# Mutational analysis of a minibinder against a gammaproteobacterial metal-binding protein

The target was a metal-binding protein from Gammaproteobacteria.

Target sequence: MKKHVLALGLVATFGLNGQLQADDGLKDIHVYKSPTCGCCTDWVDHLKENGFKVEVTETNNLNPIKIDAGLTPSLASCHTAFVGDYVIEGHVPANDIHRLIAEAPKAKGLSVPGMPAGSPGMEVGGRKDHYQVLMFNDSGQTKVFAEHN

Starting minibinder: PSRKELEEMFALMQGLHAISAGADKLSEEELREAYRELMKEVDNSNLPEYAEEYKESFSREFPKVLEYARERNQ

Here is the predicted structure of the unmutated complex.
Amino acid sequence: MKKHVLALGLVATFGLNGQLQADDGLKDIHVYKSPTCGCCTDWVDHLKENGFKVEVTETNNLNPIKIDAGLTPSLASCHTAFVGDYVIEGHVPANDIHRLIAEAPKAKGLSVPGMPAGSPGMEVGGRKDHYQVLMFNDSGQTKVFAEHN
Amino acid sequence: PSRKELEEMFALMQGLHAISAGADKLSEEELREAYRELMKEVDNSNLPEYAEEYKESFSREFPKVLEYARERNQ
Repeated sequence: MKKHVLALGLVATFGLNGQLQADDGLKDIHVYKSPTCGCCTDWVDHLKENGFKVEVTETNNLNPIKIDAGLTPSLASCHTAFVGDYVIEGHVPANDIHRLIAEAPKAKGLSVPGMPAGSPGMEVGGRKDHYQVLMFNDSGQTKVFAEHN
Repeated sequence: PSRKELEEMFALMQGLHAISAGADKLSEEELREAYRELMKEVDNSNLPEYAEEYKESFSREFPKVLEYARERNQ
């Protein structure tokens, strides 16, 4: 047995271990929200109920985060989240995030601009507004990823 | 727009979104007062090229906030 084979085997083993998925089967998402945003907290609960392990950072200084994420003001909402390299802006339904991850398109992320009534975390009263989930790129160009209501 | 302009634009958008998020907690009069203060912030911003665009956009969005607040109280 050659000593070089053992060294290459160890490197390959560590590389494979570094590529393994999380062992609980839940997808990780990091959410940035203001401490006082109730609808943002309700959206976080929606994610937890729908297959995400959520880390929350509370801050009132969201705007540098949005700018660095490549968002434009027209795409902005009350919270900003990250799943892998994807930006998730606003009240995006968990199932659309799962579809994004599964399809793995070349994009910056998804946005639901504003706070449409009836979107996840915005279920106040009986009103359900039609809204779009927009996929955006690094040029700020958008296309419809999903429609609701 | 420059980085500083974007920061101010996002601050104005955050102002609108805070009003929207307050629609489940604030009276209609309180929402209208917050909106008036936001419109003053637009006028006082360092965004002379964009001020009219933001005022027009916010004037379209604020009635939707009021409608949401009214439905919440039904």

All structures and effects on binding described here were computed by prediction, and none was measured in the laboratory.

## 1. Binder positions 7, 14 and 68

The first round introduced Glu7→Asn + Gln14→Arg + Tyr68→Met. In binder helix 1, Glu7 had grazed the target's Ile67 and Gln14 had hydrogen-bonded to target Asn60 and Asn63; in helix 3, Tyr68 had rested on target Met122 and Val124.

Predicted affinity was lower, so the starting design remained the parent, the best design so far. Asn7 and Arg14 both bonded to Asn63, but the Asn60 bond and packing on Met122 disappeared, possibly outweighing the new contacts.

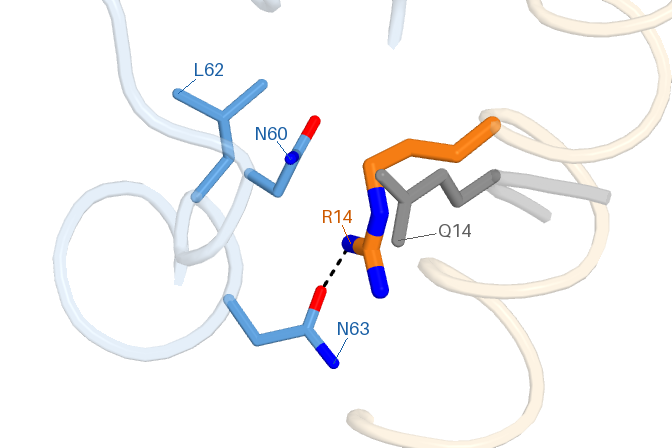
Gln14→Arg beside target Asn60, Leu62 and Asn63, with the old side chain gray, the new one orange and target residues blue. These views use one predicted model apiece and draw its polar contacts as dashes; the text counts only contacts that most of the models share.

## 2. Binder positions 10, 67 and 68

Next came Phe10→Arg + Glu67→Thr + Tyr68→Val. Phe10, in helix 1, had packed among target Asn63, Lys66, Ile67, Leu71, Thr72, Pro73 and Ala76. Glu67, in helix 3, had formed a salt bridge with target Arg127, next to Tyr68's hydrophobic contacts.

The combination was predicted to be strongly deleterious, and no reliable complex emerged. A charge in Phe10's largely nonpolar pocket was a plausible cause, although helix 3 had changed too.

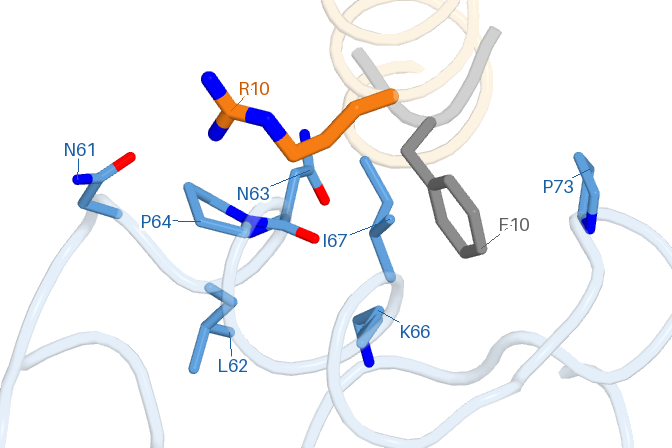
Phe10→Arg, superimposed on the parent's pose, near target Asn63, Lys66, Ile67 and Pro73.

## 3. Binder positions 6, 21 and 67

This round combined Leu6→Asn + Ala21→Gly + Glu67→Gln. In helix 1, Leu6 had covered target Ile67 and Pro73, and Ala21 had brushed target Met115; Glu67 had paired with Arg127.

Predicted affinity fell. The binder shifted, Asn6 retained only Pro73, and Gln67 lay against target Val124 and Gly125. Losing both the Arg127 salt bridge and that between binder Arg3 and target Asp68 probably contributed.

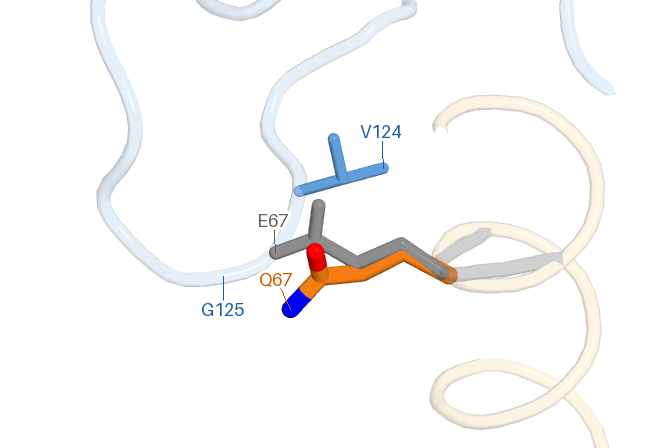
Glu67→Gln near target Val124 and Gly125, with the parent superimposed on the new pose.

## 4. Binder positions 7 and 24

Glu7→Val + Asp24→Gly replaced two acidic residues, one at the edge of target Ile67 and one in a loop without persistent target contact.

The pair was predicted to be deleterious. Neither new residue engaged the target consistently, leaving the decline unexplained by contacts.

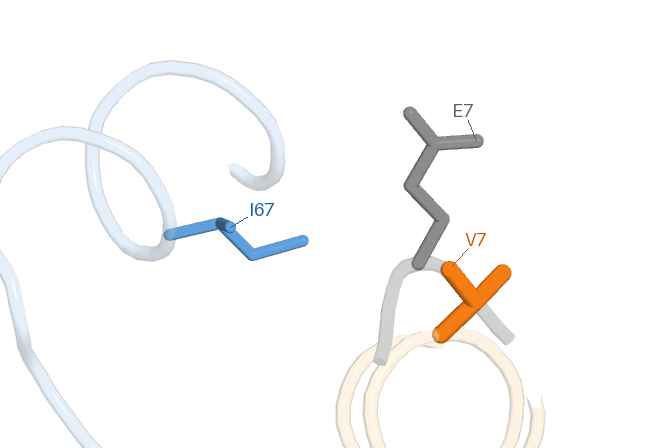
Glu7→Val beside target Ile67.

## 5. Binder position 18

Ala18→Glu added a charge to helix 1, where alanine had made no lasting target contact.

Predicted affinity was higher, and this variant became the parent. The contacts offered no explanation: Glu18 also stayed clear of the target, and binder Glu67 lost its packing on Arg127 while keeping the salt bridge.

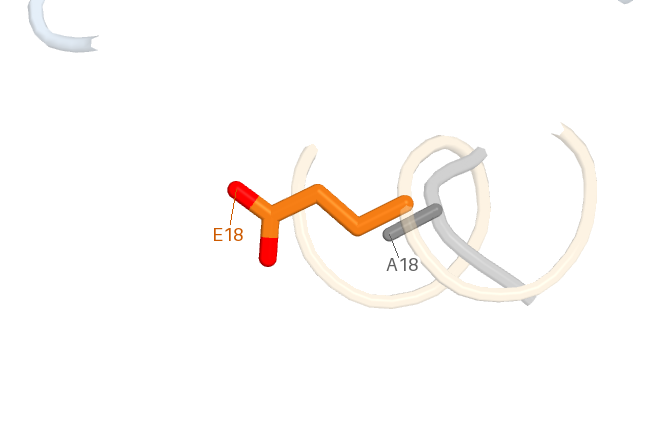
Ala18→Glu, with no target residue near enough to draw.

## 6. Binder positions 10, 14 and 67

Phe10→Ile + Gln14→Glu + Glu67→Leu altered the pocket residue, a hydrogen-bond partner of target Asn63 and the partner of target Arg127.

Predicted affinity was far lower, and the binder could not be placed reliably. Branched isoleucine may have filled the pocket poorly, and leucine could not form a salt bridge, but these effects were not separable.

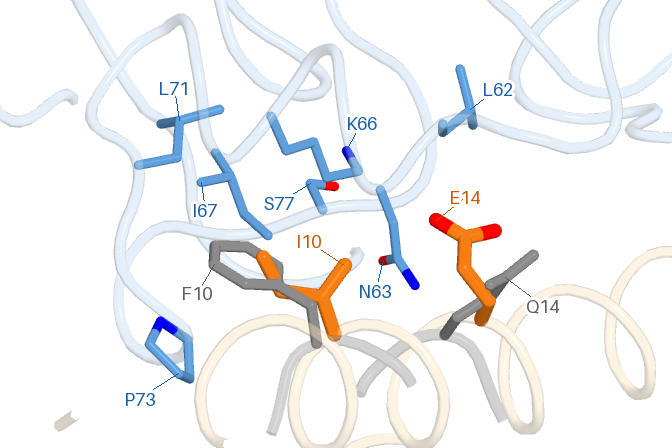
Phe10→Ile + Gln14→Glu near target Leu62, Asn63, Lys66, Ile67 and Pro73.

## 7. Binder position 13

Met13→Leu changed a helix 1 residue that had leaned on target Pro73.

The mutation was predicted to be deleterious. Leucine still touched Pro73, so the contacts gave no clear reason; flexible methionine may simply have fitted the proline ring better.

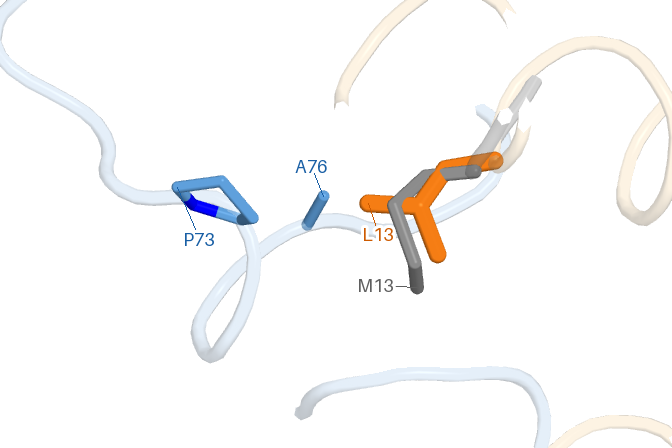
Met13→Leu beside target Pro73 and Ala76.

## 8. Binder positions 67, 71 and 72

Glu67→Thr + Glu71→Arg + Arg72→Tyr lay entirely in helix 3. Glu67 had bridged to target Arg127, Glu71 had skirted target Val124 and Arg127, and Arg72 had packed against Val124.

Predicted affinity dropped sharply. Tyr72 preserved the Val124 contact, but Thr67 scarcely reached Arg127 and Arg71 brought a positive charge close to it. Attraction had probably given way to repulsion.

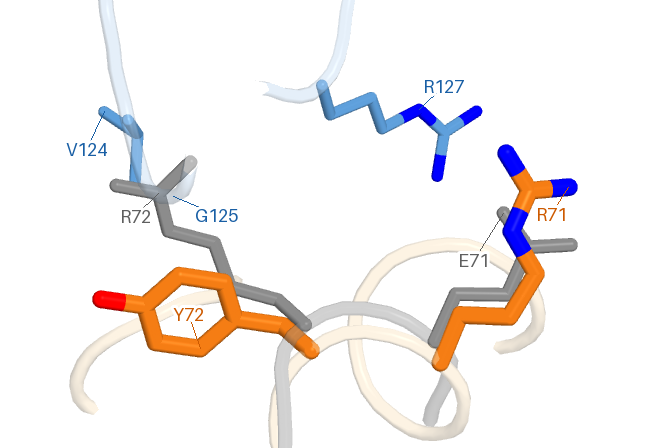
Glu71→Arg + Arg72→Tyr near target Val124, Gly125 and Arg127, with the parent superimposed on the new pose.

## 9. Binder positions 6, 10 and 54

Leu6→Val + Phe10→Tyr + Tyr54→Lys involved three neighbours of target Pro73. Leu6 and Phe10 had packed against it, whereas Tyr54, in helix 3, had touched it only lightly.

The set was predicted to be highly deleterious and yielded no dependable pose. The pocket may not have accommodated tyrosine's hydroxyl, though either accompanying mutation could have been responsible.

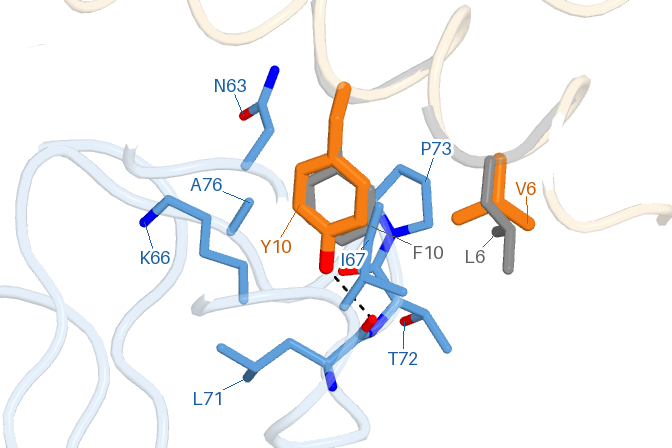
Phe10→Tyr + Leu6→Val near target Ile67, Leu71, Pro73 and Ala76.

## 10. Binder positions 9 and 10

Met9→Val + Phe10→Leu shortened adjacent helix 1 residues, the first having rested on target Pro73 and the second having occupied the pocket.

Predicted affinity was much lower, with no trustworthy binding arrangement. Both replacements were hydrophobic, suggesting that size and shape mattered too.

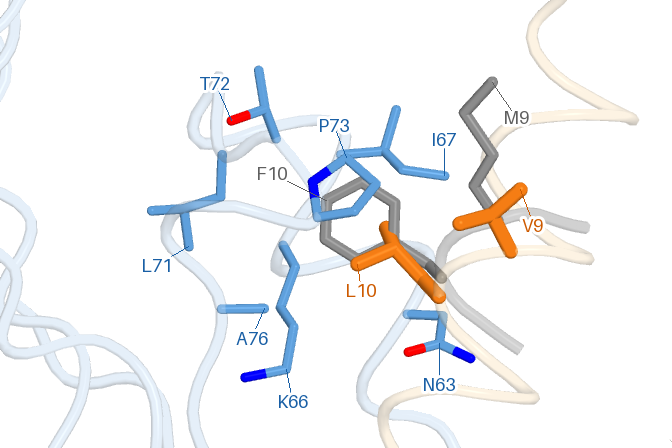
Phe10→Leu + Met9→Val near target Lys66, Ile67, Pro73 and Ala76.

## 11. Binder positions 7, 17 and 68

This round tested Glu7→Ser + His17→Phe + Tyr68→Met. Glu7 had packed on target Ile67, and Tyr68 on Met122 and Val124. His17, in helix 1, had covered target Ala76, Ser77, Cys78 and Met115, hydrogen-bonding to the Ser77 backbone.

The trio was predicted to be strongly beneficial and was carried forward. Ser7 made a backbone hydrogen bond to Asn63, Phe17 covered histidine's patch, and Met68 added target Ala117 to tyrosine's contacts. Binder Asp24 reached Val124 and Glu71 bonded to the Arg127 backbone, while Phe10 and Gln14 lost their Asn63 bonds. Closer packing around Val124 may have helped, but Met68 had also appeared in round 1's decline, so its value could depend on context.

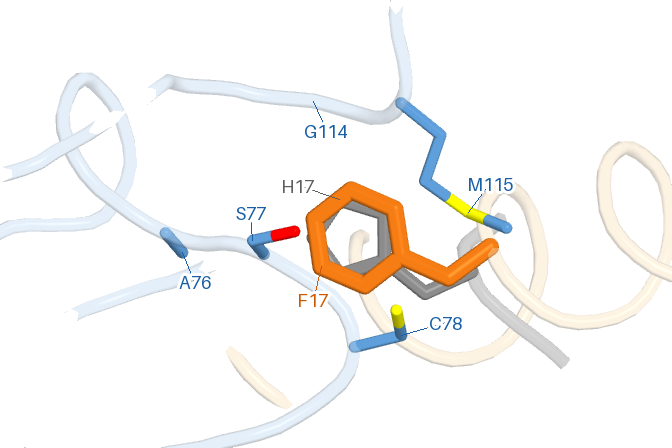
His17→Phe against target Ala76, Ser77, Cys78 and Met115.

## 12. Binder positions 14 and 24

In the new parent, Gln14→Leu + Asp24→Asn replaced a marginal contact with target Leu62 and the loop's contact with target Val124.

Predicted affinity was lower. Leu14 packed against Leu62 and Lys66, but Asn24 loosened from Val124 and binder Glu67 left Arg127, losses that perhaps exceeded the gain.

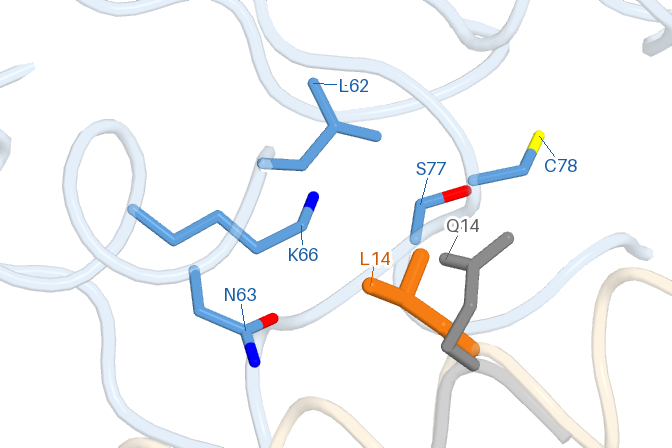
Gln14→Leu near target Leu62, Asn63 and Lys66.

## 13. Binder positions 17 and 67

Phe17→Tyr + Glu67→Phe changed the ring lying across target Ala76, Ser77, Cys78 and Met115, and the acid resting on target Arg127.

A large fall in affinity was predicted. Tyr17 bonded to the Ala76 backbone and Phe67 packed on Arg127, but the binder moved, and Asp24, Met68 and Glu71 each lost a contact gained in round 11. The added bulk may have displaced it.

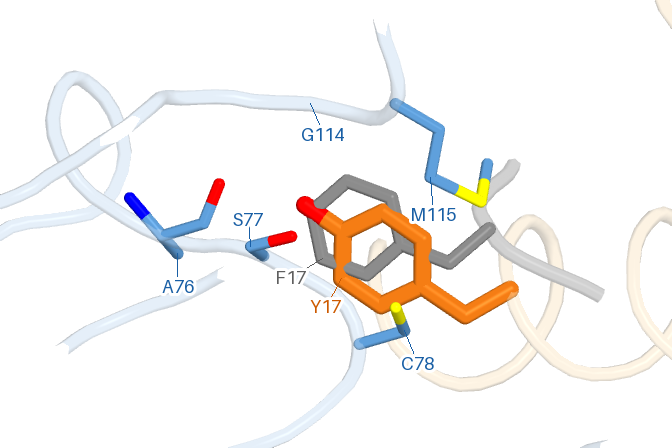
Phe17→Tyr near target Ala76, Ser77, Cys78 and Met115.

## 14. Binder positions 64 and 67

Lys64→Tyr + Glu67→Arg came next. Lys64, in helix 3, had lightly touched target Arg127 and Asp129, and Glu67 had lain against Arg127.

These mutations were predicted to be severely deleterious. Tyr64 packed on Arg127, but Arg67 set a like charge beside it, and the same three contacts vanished as in round 13. As in round 8, repulsion was a likely contributor.

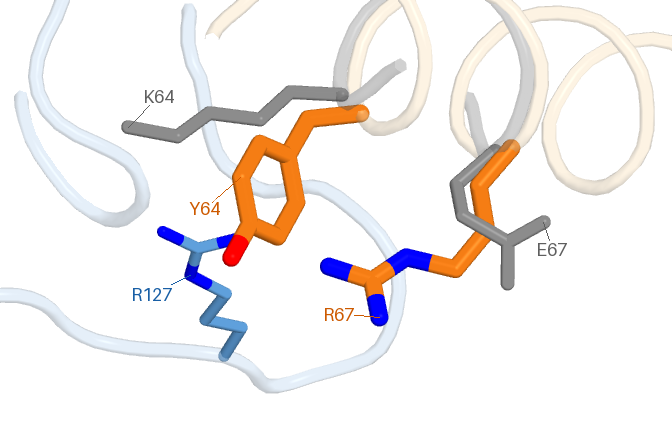
Lys64→Tyr + Glu67→Arg beside target Arg127, with the parent superimposed on the new pose.

## 15. Binder position 68

Met68→Glu introduced an acid where methionine had spanned target Ala117, Met122 and Val124.

Predicted affinity was markedly lower. Glu68 retained only Val124, and the Asp24 and Glu71 contacts were again lost. Despite the nearby Arg127, this nonpolar patch appeared poorly suited to a carboxylate.

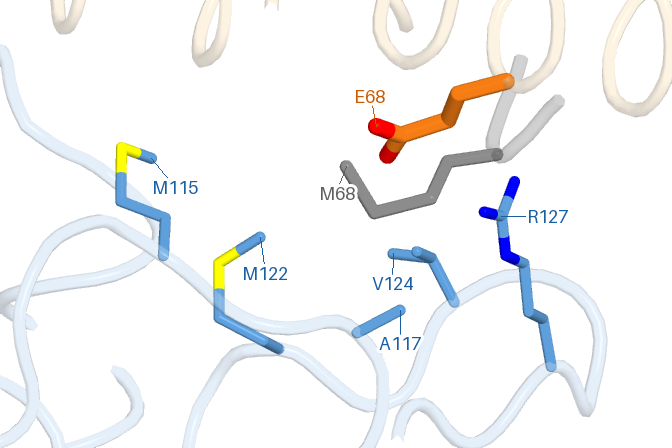
Met68→Glu near target Ala117, Met122, Val124 and Arg127.

## 16. Binder positions 10 and 17

Phe10→Leu + Phe17→Leu replaced the ring in the pocket and the ring over target Ala76, Ser77, Cys78 and Met115.

The pair was predicted to be strongly deleterious. Leu10 reached only target Lys66, Ile67 and Pro73, while Leu17 exchanged Cys78 for Gly114. An underfilled pocket would fit both this result and round 10, although Leu10 was never tested alone.

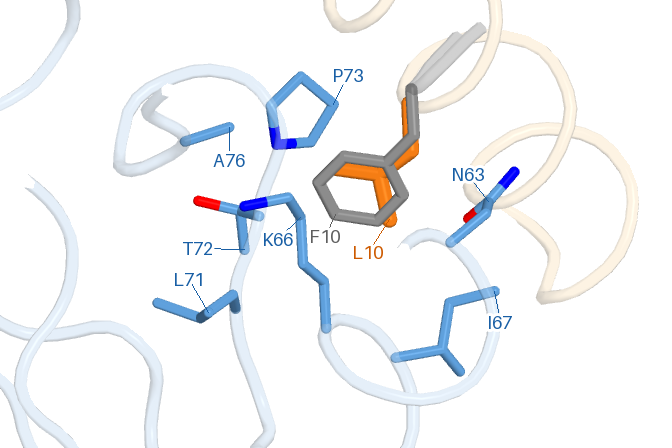
Phe10→Leu among target Lys66, Ile67, Leu71, Pro73 and Ala76.

## 17. Binder position 17

Phe17→His restored the original residue over target Ala76, Ser77, Cys78 and Met115.

The reversion was predicted to be roughly neutral, and the parent kept Phe17. Histidine covered the same patch and bonded to the Ala76 and Ser77 backbone. Either ring appeared adequate, suggesting that round 11's gain owed more to Ser7, Met68 or both.

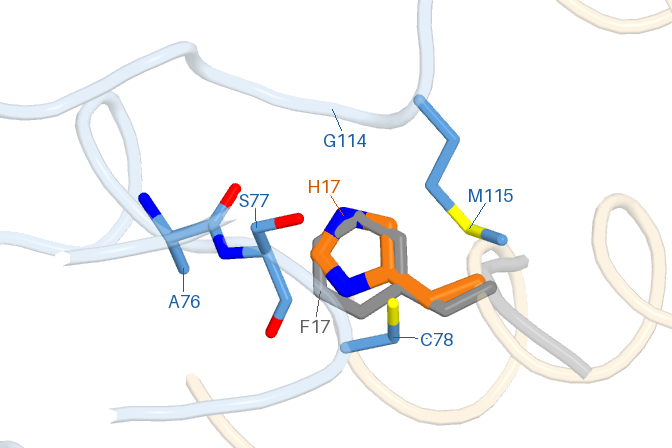
Phe17→His against target Ala76, Ser77, Cys78 and Met115.

## 18. Binder positions 11 and 20

Ala11→Asp + Ser20→Tyr enlarged two helix 1 residues. Ala11 had just reached target Asn63, and Ser20 had touched target Met115.

Predicted affinity rose, and both mutations were retained. Asp11 hydrogen-bonded to Asn63, Ser7 gained another bond to it, and Tyr20 packed on Met115. Binder Met13 regained Pro73, while Met68 lost Met122. Extra hydrogen bonding or broader cover of Met115 could have accounted for the gain.

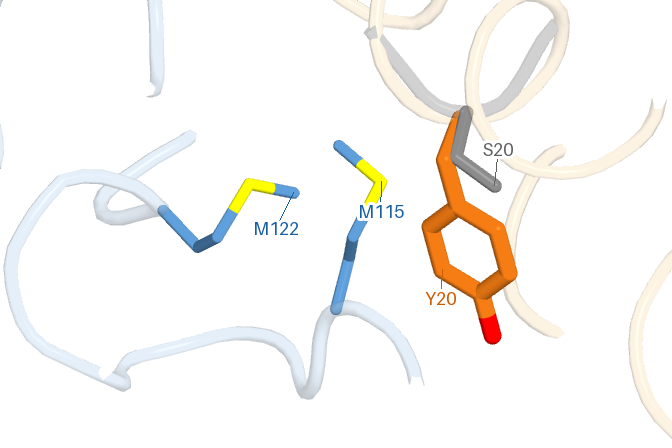
Ser20→Tyr near target Met115 and Met122.

## The final design and the target's preferences

The best design came from round 18 and carried Glu7→Ser + Ala11→Asp + His17→Phe + Ala18→Glu + Ser20→Tyr + Tyr68→Met. Its interface was modelled with confidence, and its predicted affinity was far higher than the starting design's.

Final minibinder: PSRKELSEMFDLMQGLFEIYAGADKLSEEELREAYRELMKEVDNSNLPEYAEEYKESFSREFPKVLEMARERNQ

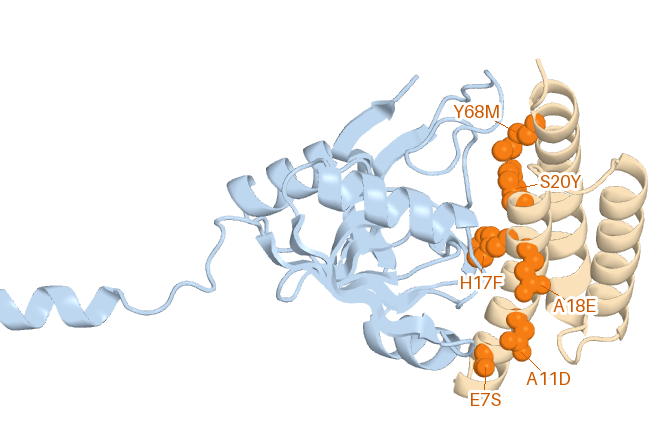
The final complex, with the target pale blue, the binder pale orange and side chains differing from the start as orange spheres.

The predictions favored phenylalanine at binder position 10, in the pocket lined by target Ile67, Leu71, Pro73 and Ala76. Every variant lacking it fared much worse, though each carried other mutations. The best design surrounded it with nonpolar Leu6, Met9, Met13 and Tyr54 on target Pro73, and paired Arg3 with target Asp68. Small polar residues at 7 and 11 suited target Asn63. Position 17 accepted phenylalanine or histidine, and Tyr20 was favored together with Asp11. Glu18 helped without an evident contact.

Around target Val124 and Arg127, the predictions favored methionine at binder position 68 and retention of the acids at 24, 67 and 71. They argued against positive charge beside Arg127, an acid at 68, leucine at 13, and smaller or more polar side chains at 10.